Engineer: The target is a YdhG-like domain-containing protein from Chitinophaga ginsengisegetis, and the binder is an 87-residue minibinder.

Target: MIRDIDIWFESQPEPAKGCLLALRTYLLQYNPHITEAWKYRMPFYCYNGKMCCYLWVQKENKHPYLGIVEGKNIRHPLLQQDKRARMKILPLDPSEDLPMEVINDILSKMVRWYEQSGK

Starting design: QKEEKKRRRKKFRKGTSRLSKILRQLIKEYKKIKSPEEKERLKRKIRAMIRKSKRLKGKAKSFAFKLAFQDLAKMFRSLLKDVESIQ

Structure prediction before any mutation:
């Protein structure tokens, strides 16, 4: 069944669209405990029901990014916190190949954090 | 190698953009179905787009573009289920 989240992905302009479609597929197949949810009119991903990451687009440059909900607890040199108290983002240049090694490294640290916290 | 990769990315982005536009159009057609003949015609179009999305996934050299076409195929399959549920 076509849902609002599907329409959001379909409506995104290129070059961001292909990047977002790829990330969506990758997140859903990355770990069997990860599920998709439509929260705050945004695509969120939950680890065992707890929000762990999300996909969005930067307003100024229209670049996609991967948001990490527990970013304060996840260290990676390419994660940007800026003025956020907890969350961090990985901005992505949609004109380049996706940095899959970086994405995988961040996701593995994220999943490990949720597994270790027992939550 | 860098220029060839840029050319391939541009080609596959045309593919994702084109399939996405078709998906949008087929969703509009779904909302307007009034007859069994329209239902069957729409199902054929959606099935053709599922096949095309799978072919583009198979041809894509980039792992990311394979995943993008996989999601497009999934969305076309979701729309097919919606059309099939029309009485």

How does it sit?

Analyst: All structures and binding effects here are computed, not measured. The binder's first helix makes largely polar contacts with target Glu10, Glu14, Lys17 and the Pro94 to Asp97 loop. Its third helix lies along the target helix bearing Leu21, Ala22 and Thr25, reaching Met100 at one end and Met1 and Ile2 at the other.

Engineer: The first variant combines F63L and D82N in helix three. Phe63 rests against target Tyr26 and Met100, while Asp82 touches Met1 and hydrogen-bonds to the Ile2 backbone. Which way does affinity shift?

Analyst: Sharply downward, the prediction says, with no reliable bound arrangement. Losing either the aromatic ring or the charge could matter. The starting design remains the working design.

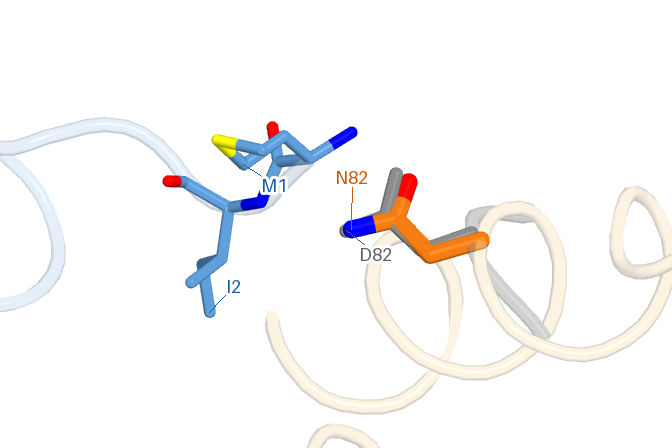
D82N beside target Met1 and Ile2, with the old side chain gray, the new one orange and target residues blue. In every panel, a dashed line is a polar contact in that particular model; the text goes by what most predictions agree on, which may be fewer bonds.

Engineer: Binder Phe65, in helix three, has no steady target contact. Is binding better after F65M?

Analyst: Better, by prediction, so this becomes the working design. Met65 makes no steady contact either, though binder Phe12 now meets target Gly18. The helices may settle differently, but the contacts don't establish a cause.

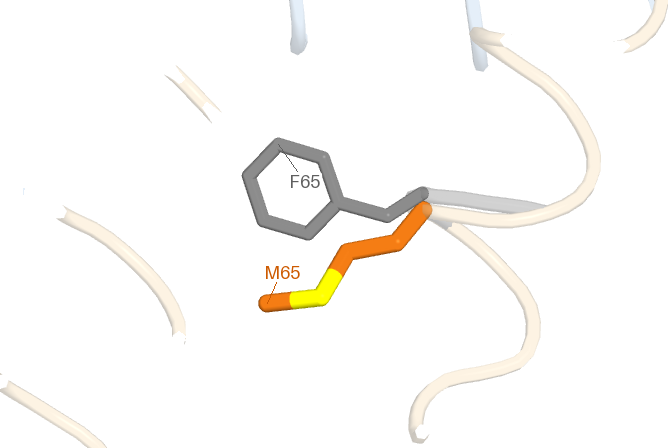
F65M, with no target residue close enough to draw.

Engineer: Is F63L alone likely to hurt, replacing the ring against target Tyr26 and Met100?

Analyst: No, predicted binding holds, and the substitution isn't kept. Leucine only grazes Met100, while binder Lys5 gains a salt bridge to Asp97. That casts suspicion on D82N in the earlier pair, although the background now differs.

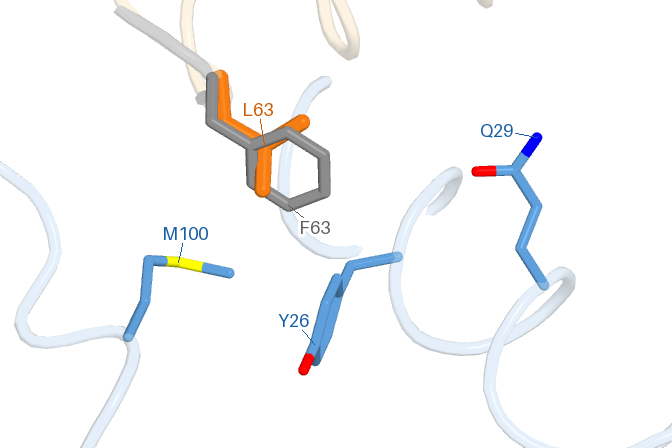
F63L near target Tyr26, Gln29 and Met100.

Engineer: In helix three, Gln70 touches target Thr25, and Ser78 touches Met1 and Ile2. Where do Q70N and S78V send affinity?

Analyst: Far down, in the model, which finds no convincing complex. Asparagine may fall short, or branched valine may fit the helix poorly. Neither is carried forward.

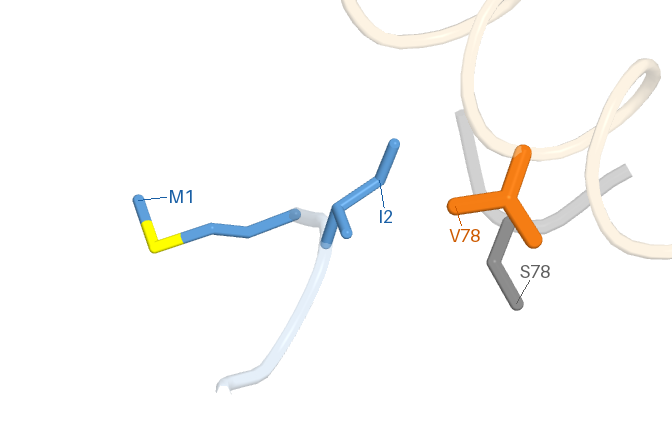
S78V beside target Met1 and Ile2.

Engineer: F63K changes that ring again, and A64V enlarges its neighbour, which touches target Leu98. Is binding better?

Analyst: Not better; it's predicted to be about the same, so the working design stands. Lys63 has no steady contact, while Val64 reaches both Leu98 and Met100. Binder Lys5 also pairs with Asp97, and Thr16 meets Leu21. Gains may offset losses.

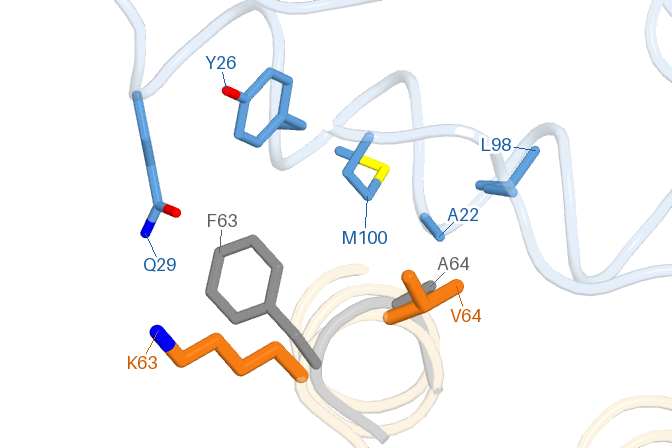
A64V and F63K near target Ala22, Tyr26, Leu98 and Met100.

Engineer: In helix one, Phe12 covers target Gly18 and Thr16 hydrogen-bonds to Glu14. Are F12E and T16H likely to hurt?

Analyst: Yes, badly; the predicted complex becomes unreliable, and both are dropped. Glutamate would put charge where a nonpolar ring lay, and histidine may not reproduce threonine's hydrogen bond. Either could be responsible.

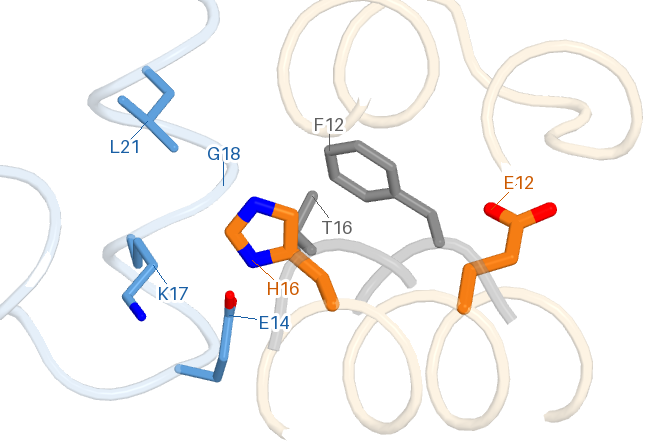
T16H and F12E near target Glu14, Lys17, Gly18 and Leu21.

Engineer: S78A removes the hydroxyl beside target Met1 and Ile2. Which direction does affinity take?

Analyst: Neither; expected affinity barely moves, and serine stays. Alanine retains Met1 but loses Ile2, while binder Arg13 hydrogen-bonds to the Pro94 backbone. The hydroxyl seems dispensable.

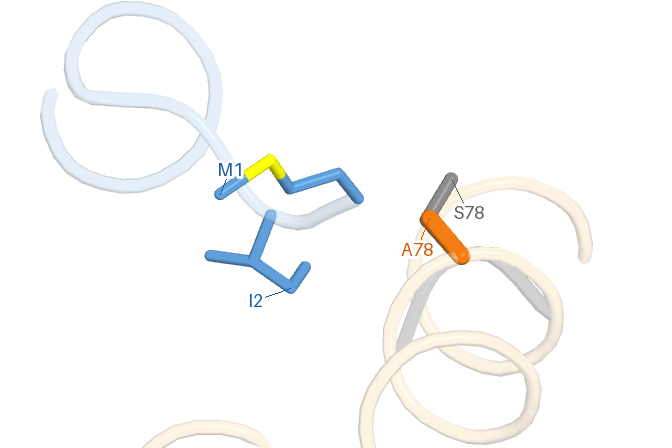
S78A beside target Met1 and Ile2.

Engineer: Is binding better with F63Q, a polar replacement for the ring against target Tyr26 and Met100?

Analyst: It's essentially unchanged in the prediction, so phenylalanine stays. Glutamine only brushes those residues. With leucine and lysine also tolerated here, the ring probably contributes little.

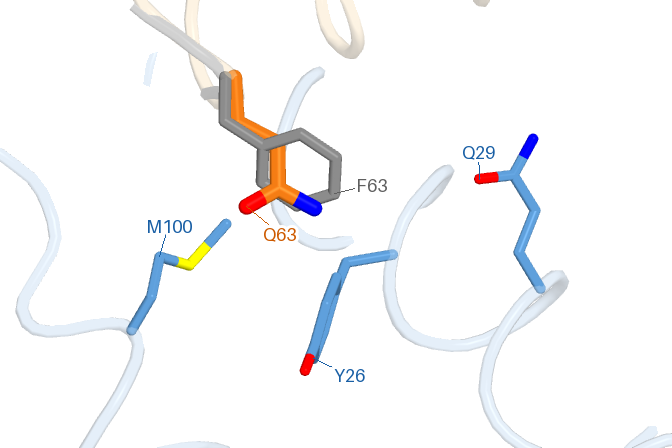
F63Q near target Tyr26, Gln29 and Met100.

Engineer: Ser20, in helix one, hydrogen-bonds to target Lys17 and the Glu10 backbone, and nestles against Lys17. Is S20K likely to hurt?

Analyst: Yes, predicted binding falls steeply, with no trustworthy placement, so serine stays. Lysine probably crowds a close contact and brings positive charge beside Lys17.

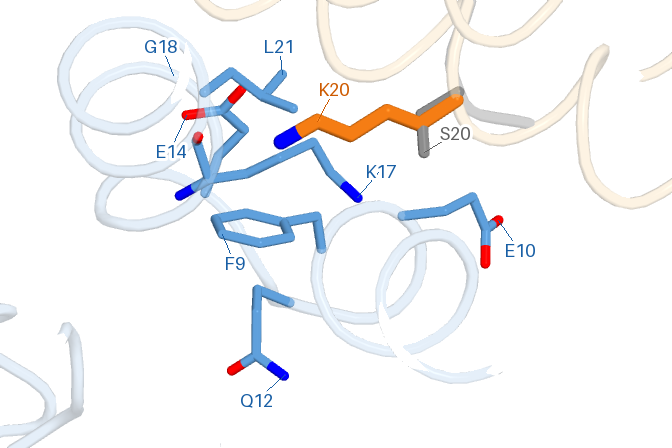
S20K laid onto the earlier design's pose, near target Glu10, Glu14 and Lys17.

Engineer: Binder Leu23 touches target Glu10. Binder Asp71 lies against Leu21 and forms a salt bridge with Arg24. How do L23Y and D71K shift affinity?

Analyst: Strongly downward, as computed; the binder has no dependable position, and neither is kept. Lysine facing arginine would turn attraction into repulsion, though tyrosine's bulk could also contribute.

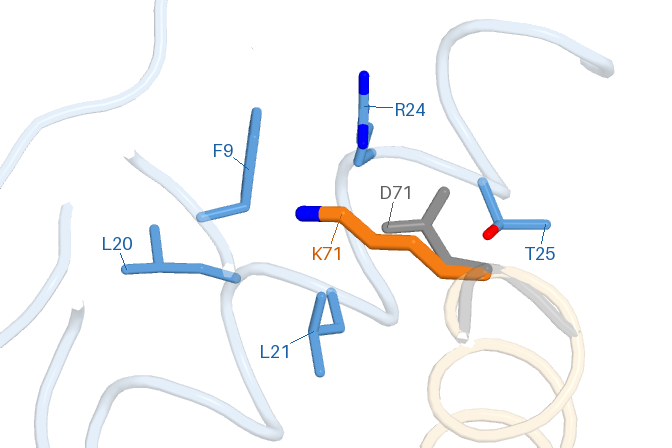
D71K laid onto the earlier design's pose, near target Leu21, Arg24 and Thr25.

Engineer: Binder Phe12 covers target Gly18, while Leu67 contacts Ala22, Thr25 and Tyr26, with a backbone hydrogen bond to Thr25. Is binding better after F12H and L67A?

Analyst: No, it's predicted to be much worse, without a credible complex, so both are discarded. Alanine may leave a gap mid-interface, and histidine makes position 12 more polar. Their effects can't be separated.

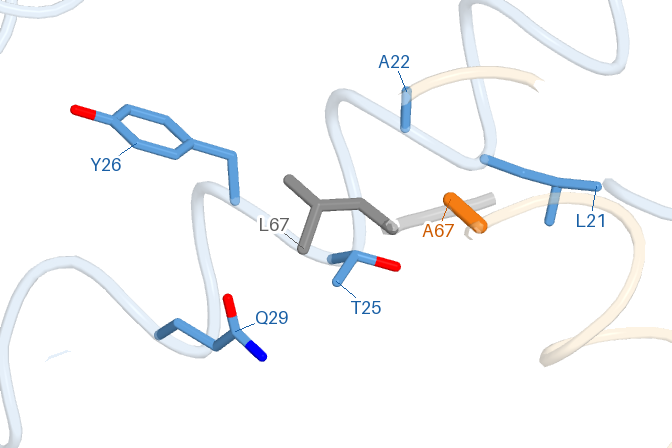
L67A near target Ala22, Thr25 and Tyr26.

Engineer: Leu79, late in helix three, leans on target Ile2. Is L79E likely to hurt?

Analyst: Yes, severely by prediction, and no clear binding mode survives. A charged carboxylate is probably a poor partner for isoleucine's hydrocarbon side chain. Leucine stays.

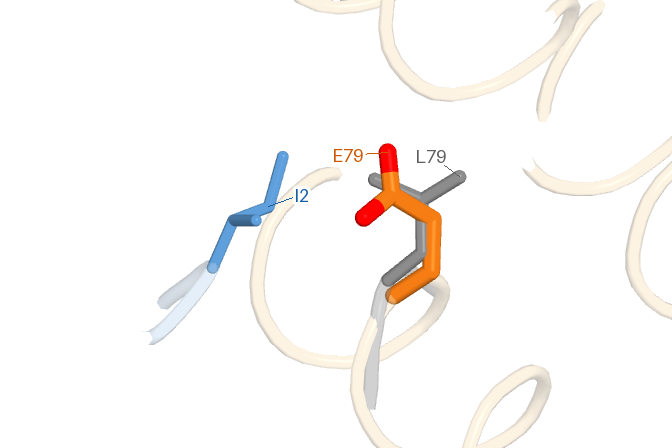
L79E beside target Ile2.

Engineer: L79V shortens that same Ile2 contact. It comes with R9Q in helix one, where arginine touches target Ser95 and Glu96, hydrogen-bonds to the Ser95 backbone and pairs with Asp97. Which way does affinity go?

Analyst: Neither way appreciably, in the model, so neither is adopted. Valine still meets Ile2, suggesting that nonpolar character matters more than length. Gln9 touches Ser95 and hydrogen-bonds to Asp97. Binder Lys5 gains a salt bridge to Glu96, and Ile27 reaches Ile2.

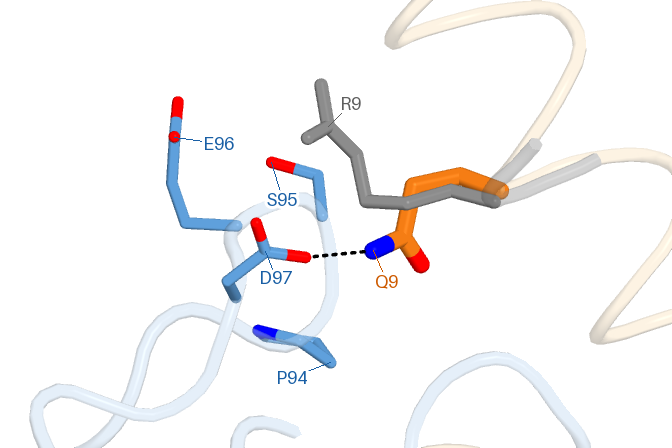
R9Q beside target Pro94, Ser95, Glu96 and Asp97.

Engineer: Binder Thr16 hydrogen-bonds to target Glu14, and Met75, in helix three, lies against Asp6. Is binding better with T16R and M75L?

Analyst: No, far worse is the prediction, with no secure placement, so both go. Arginine could pair with glutamate but may be too long here, and leucine may lack methionine's reach.

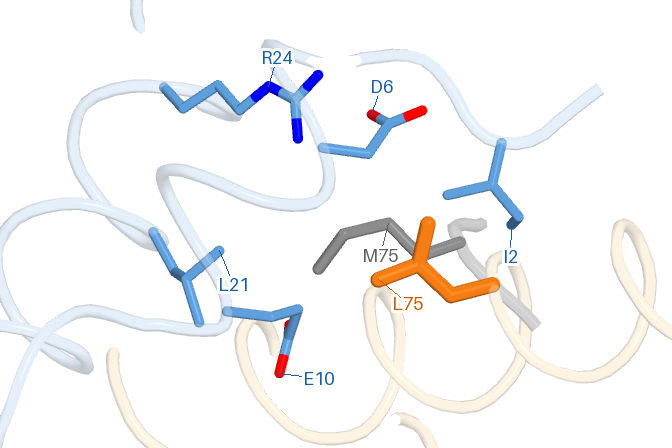
M75L near target Ile2, Asp6, Glu10, Leu21 and Arg24.

Engineer: Is M75S alone likely to hurt, changing the residue against target Asp6?

Analyst: Yes, expected binding drops heavily and the arrangement becomes uncertain, so methionine stays. This isolates position 75: its long, flexible side chain probably fills space that serine cannot.

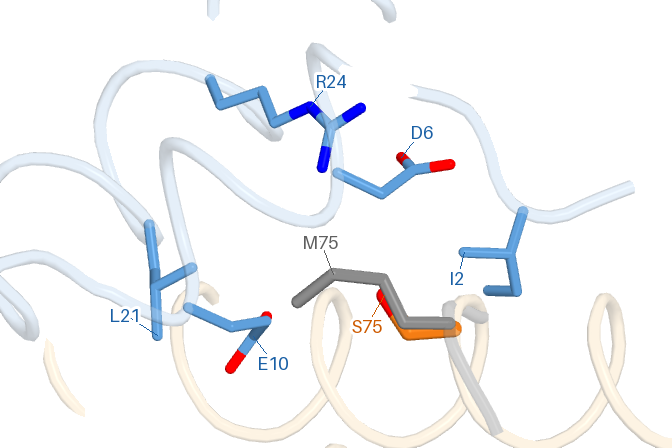
M75S near target Ile2, Asp6, Glu10, Leu21 and Arg24.

Engineer: R9N replaces the arginine contacting target Ser95, Glu96 and Asp97, and A64M lengthens the alanine beside Leu98. Where does affinity move?

Analyst: Upward, by prediction, and both join the working design. Met64 contacts Cys19, Ala22 and Leu98, with a backbone hydrogen bond to Asp97. Asn9 keeps the Ser95 backbone bond, and binder Lys5 pairs with Glu96. Methionine may fill space between the target's helix and loop, but neither substitution is isolated.

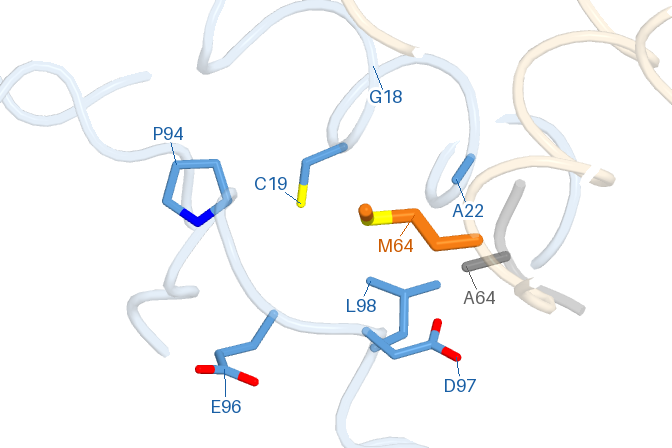
A64M among target Cys19, Ala22, Asp97 and Leu98.

Engineer: Arg18, in helix one, has no steady target contact, while Asp71 touches target Leu21 and pairs with Arg24. Is binding better after R18E and D71T?

Analyst: It's about level in the prediction, so neither is retained. Glu18 makes no steady contact. Thr71 loses the salt bridge but touches both residues and hydrogen-bonds to Thr25 and the Leu21 backbone, perhaps compensating. Binder Ser62 gains Asp97, while Leu23 loses Glu10, Ala68 loses Leu21, and Leu67 loses its backbone bond to Thr25.

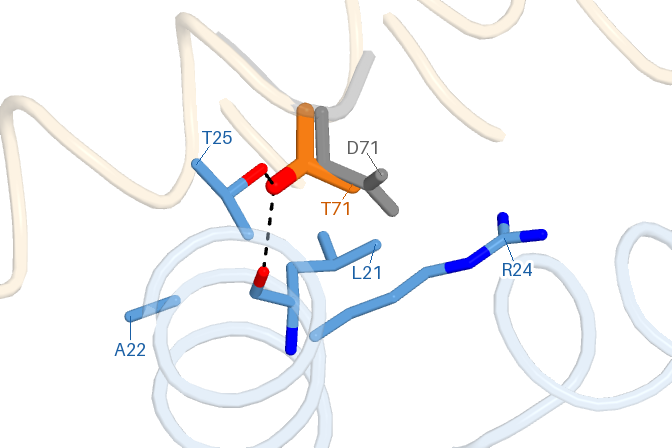
D71T near target Leu21, Ala22, Arg24 and Thr25.

Engineer: Lys74, in helix three, just skims target Leu28. Is K74R likely to hurt?

Analyst: No, the modelled interaction stays much the same, and lysine remains. Arginine forms a salt bridge with Asp6 but approaches target Arg3 and Arg24, so attraction and repulsion may cancel. Binder Ala68 also loses Ala22.

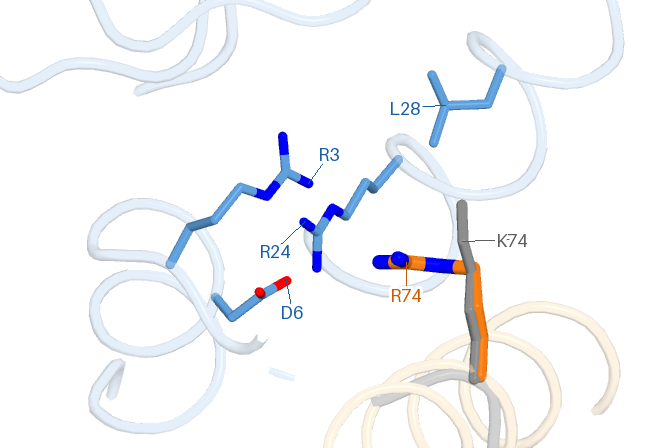
K74R near target Arg3, Asp6, Arg24 and Leu28.

Engineer: Which design comes out best overall?

Analyst: The one carrying R9N, A64M and F65M. It is predicted to bind far better than the start, with a confidently modelled interface.

Final design: QKEEKKRRNKKFRKGTSRLSKILRQLIKEYKKIKSPEEKERLKRKIRAMIRKSKRLKGKAKSFMMKLAFQDLAKMFRSLLKDVESIQ

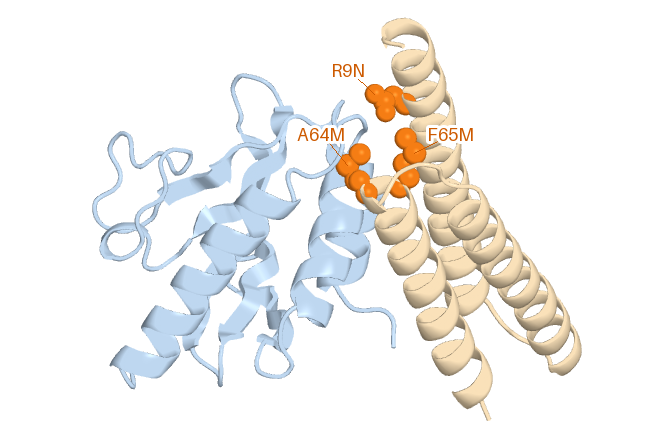
The whole final complex, with the target pale blue, the binder pale orange and side chains that differ from the start as orange spheres.

Engineer: What does this target want from a binder?

Analyst: The predictions favor a largely nonpolar face on helix three, with methionine at 75 and a hydrophobic residue at 79 against target Ile2. Single substitutions support those two positions, along with a small polar residue at 20 beside target Lys17. Methionine is preferred to phenylalanine at 65, apparently indirectly, and Met64 is favored together with Asn9.

Binder Phe12, Thr16, Leu67, Gln70 and Asp82 look worth preserving, though that evidence comes only from paired substitutions. Position 71 accommodates aspartate or threonine opposite target Arg24, position 78 accepts serine or alanine, and position 63 is forgiving. The predictions argue against a long positive side chain at 20, serine at 75, a negative charge at 79 and, less certainly, a positive charge at 71.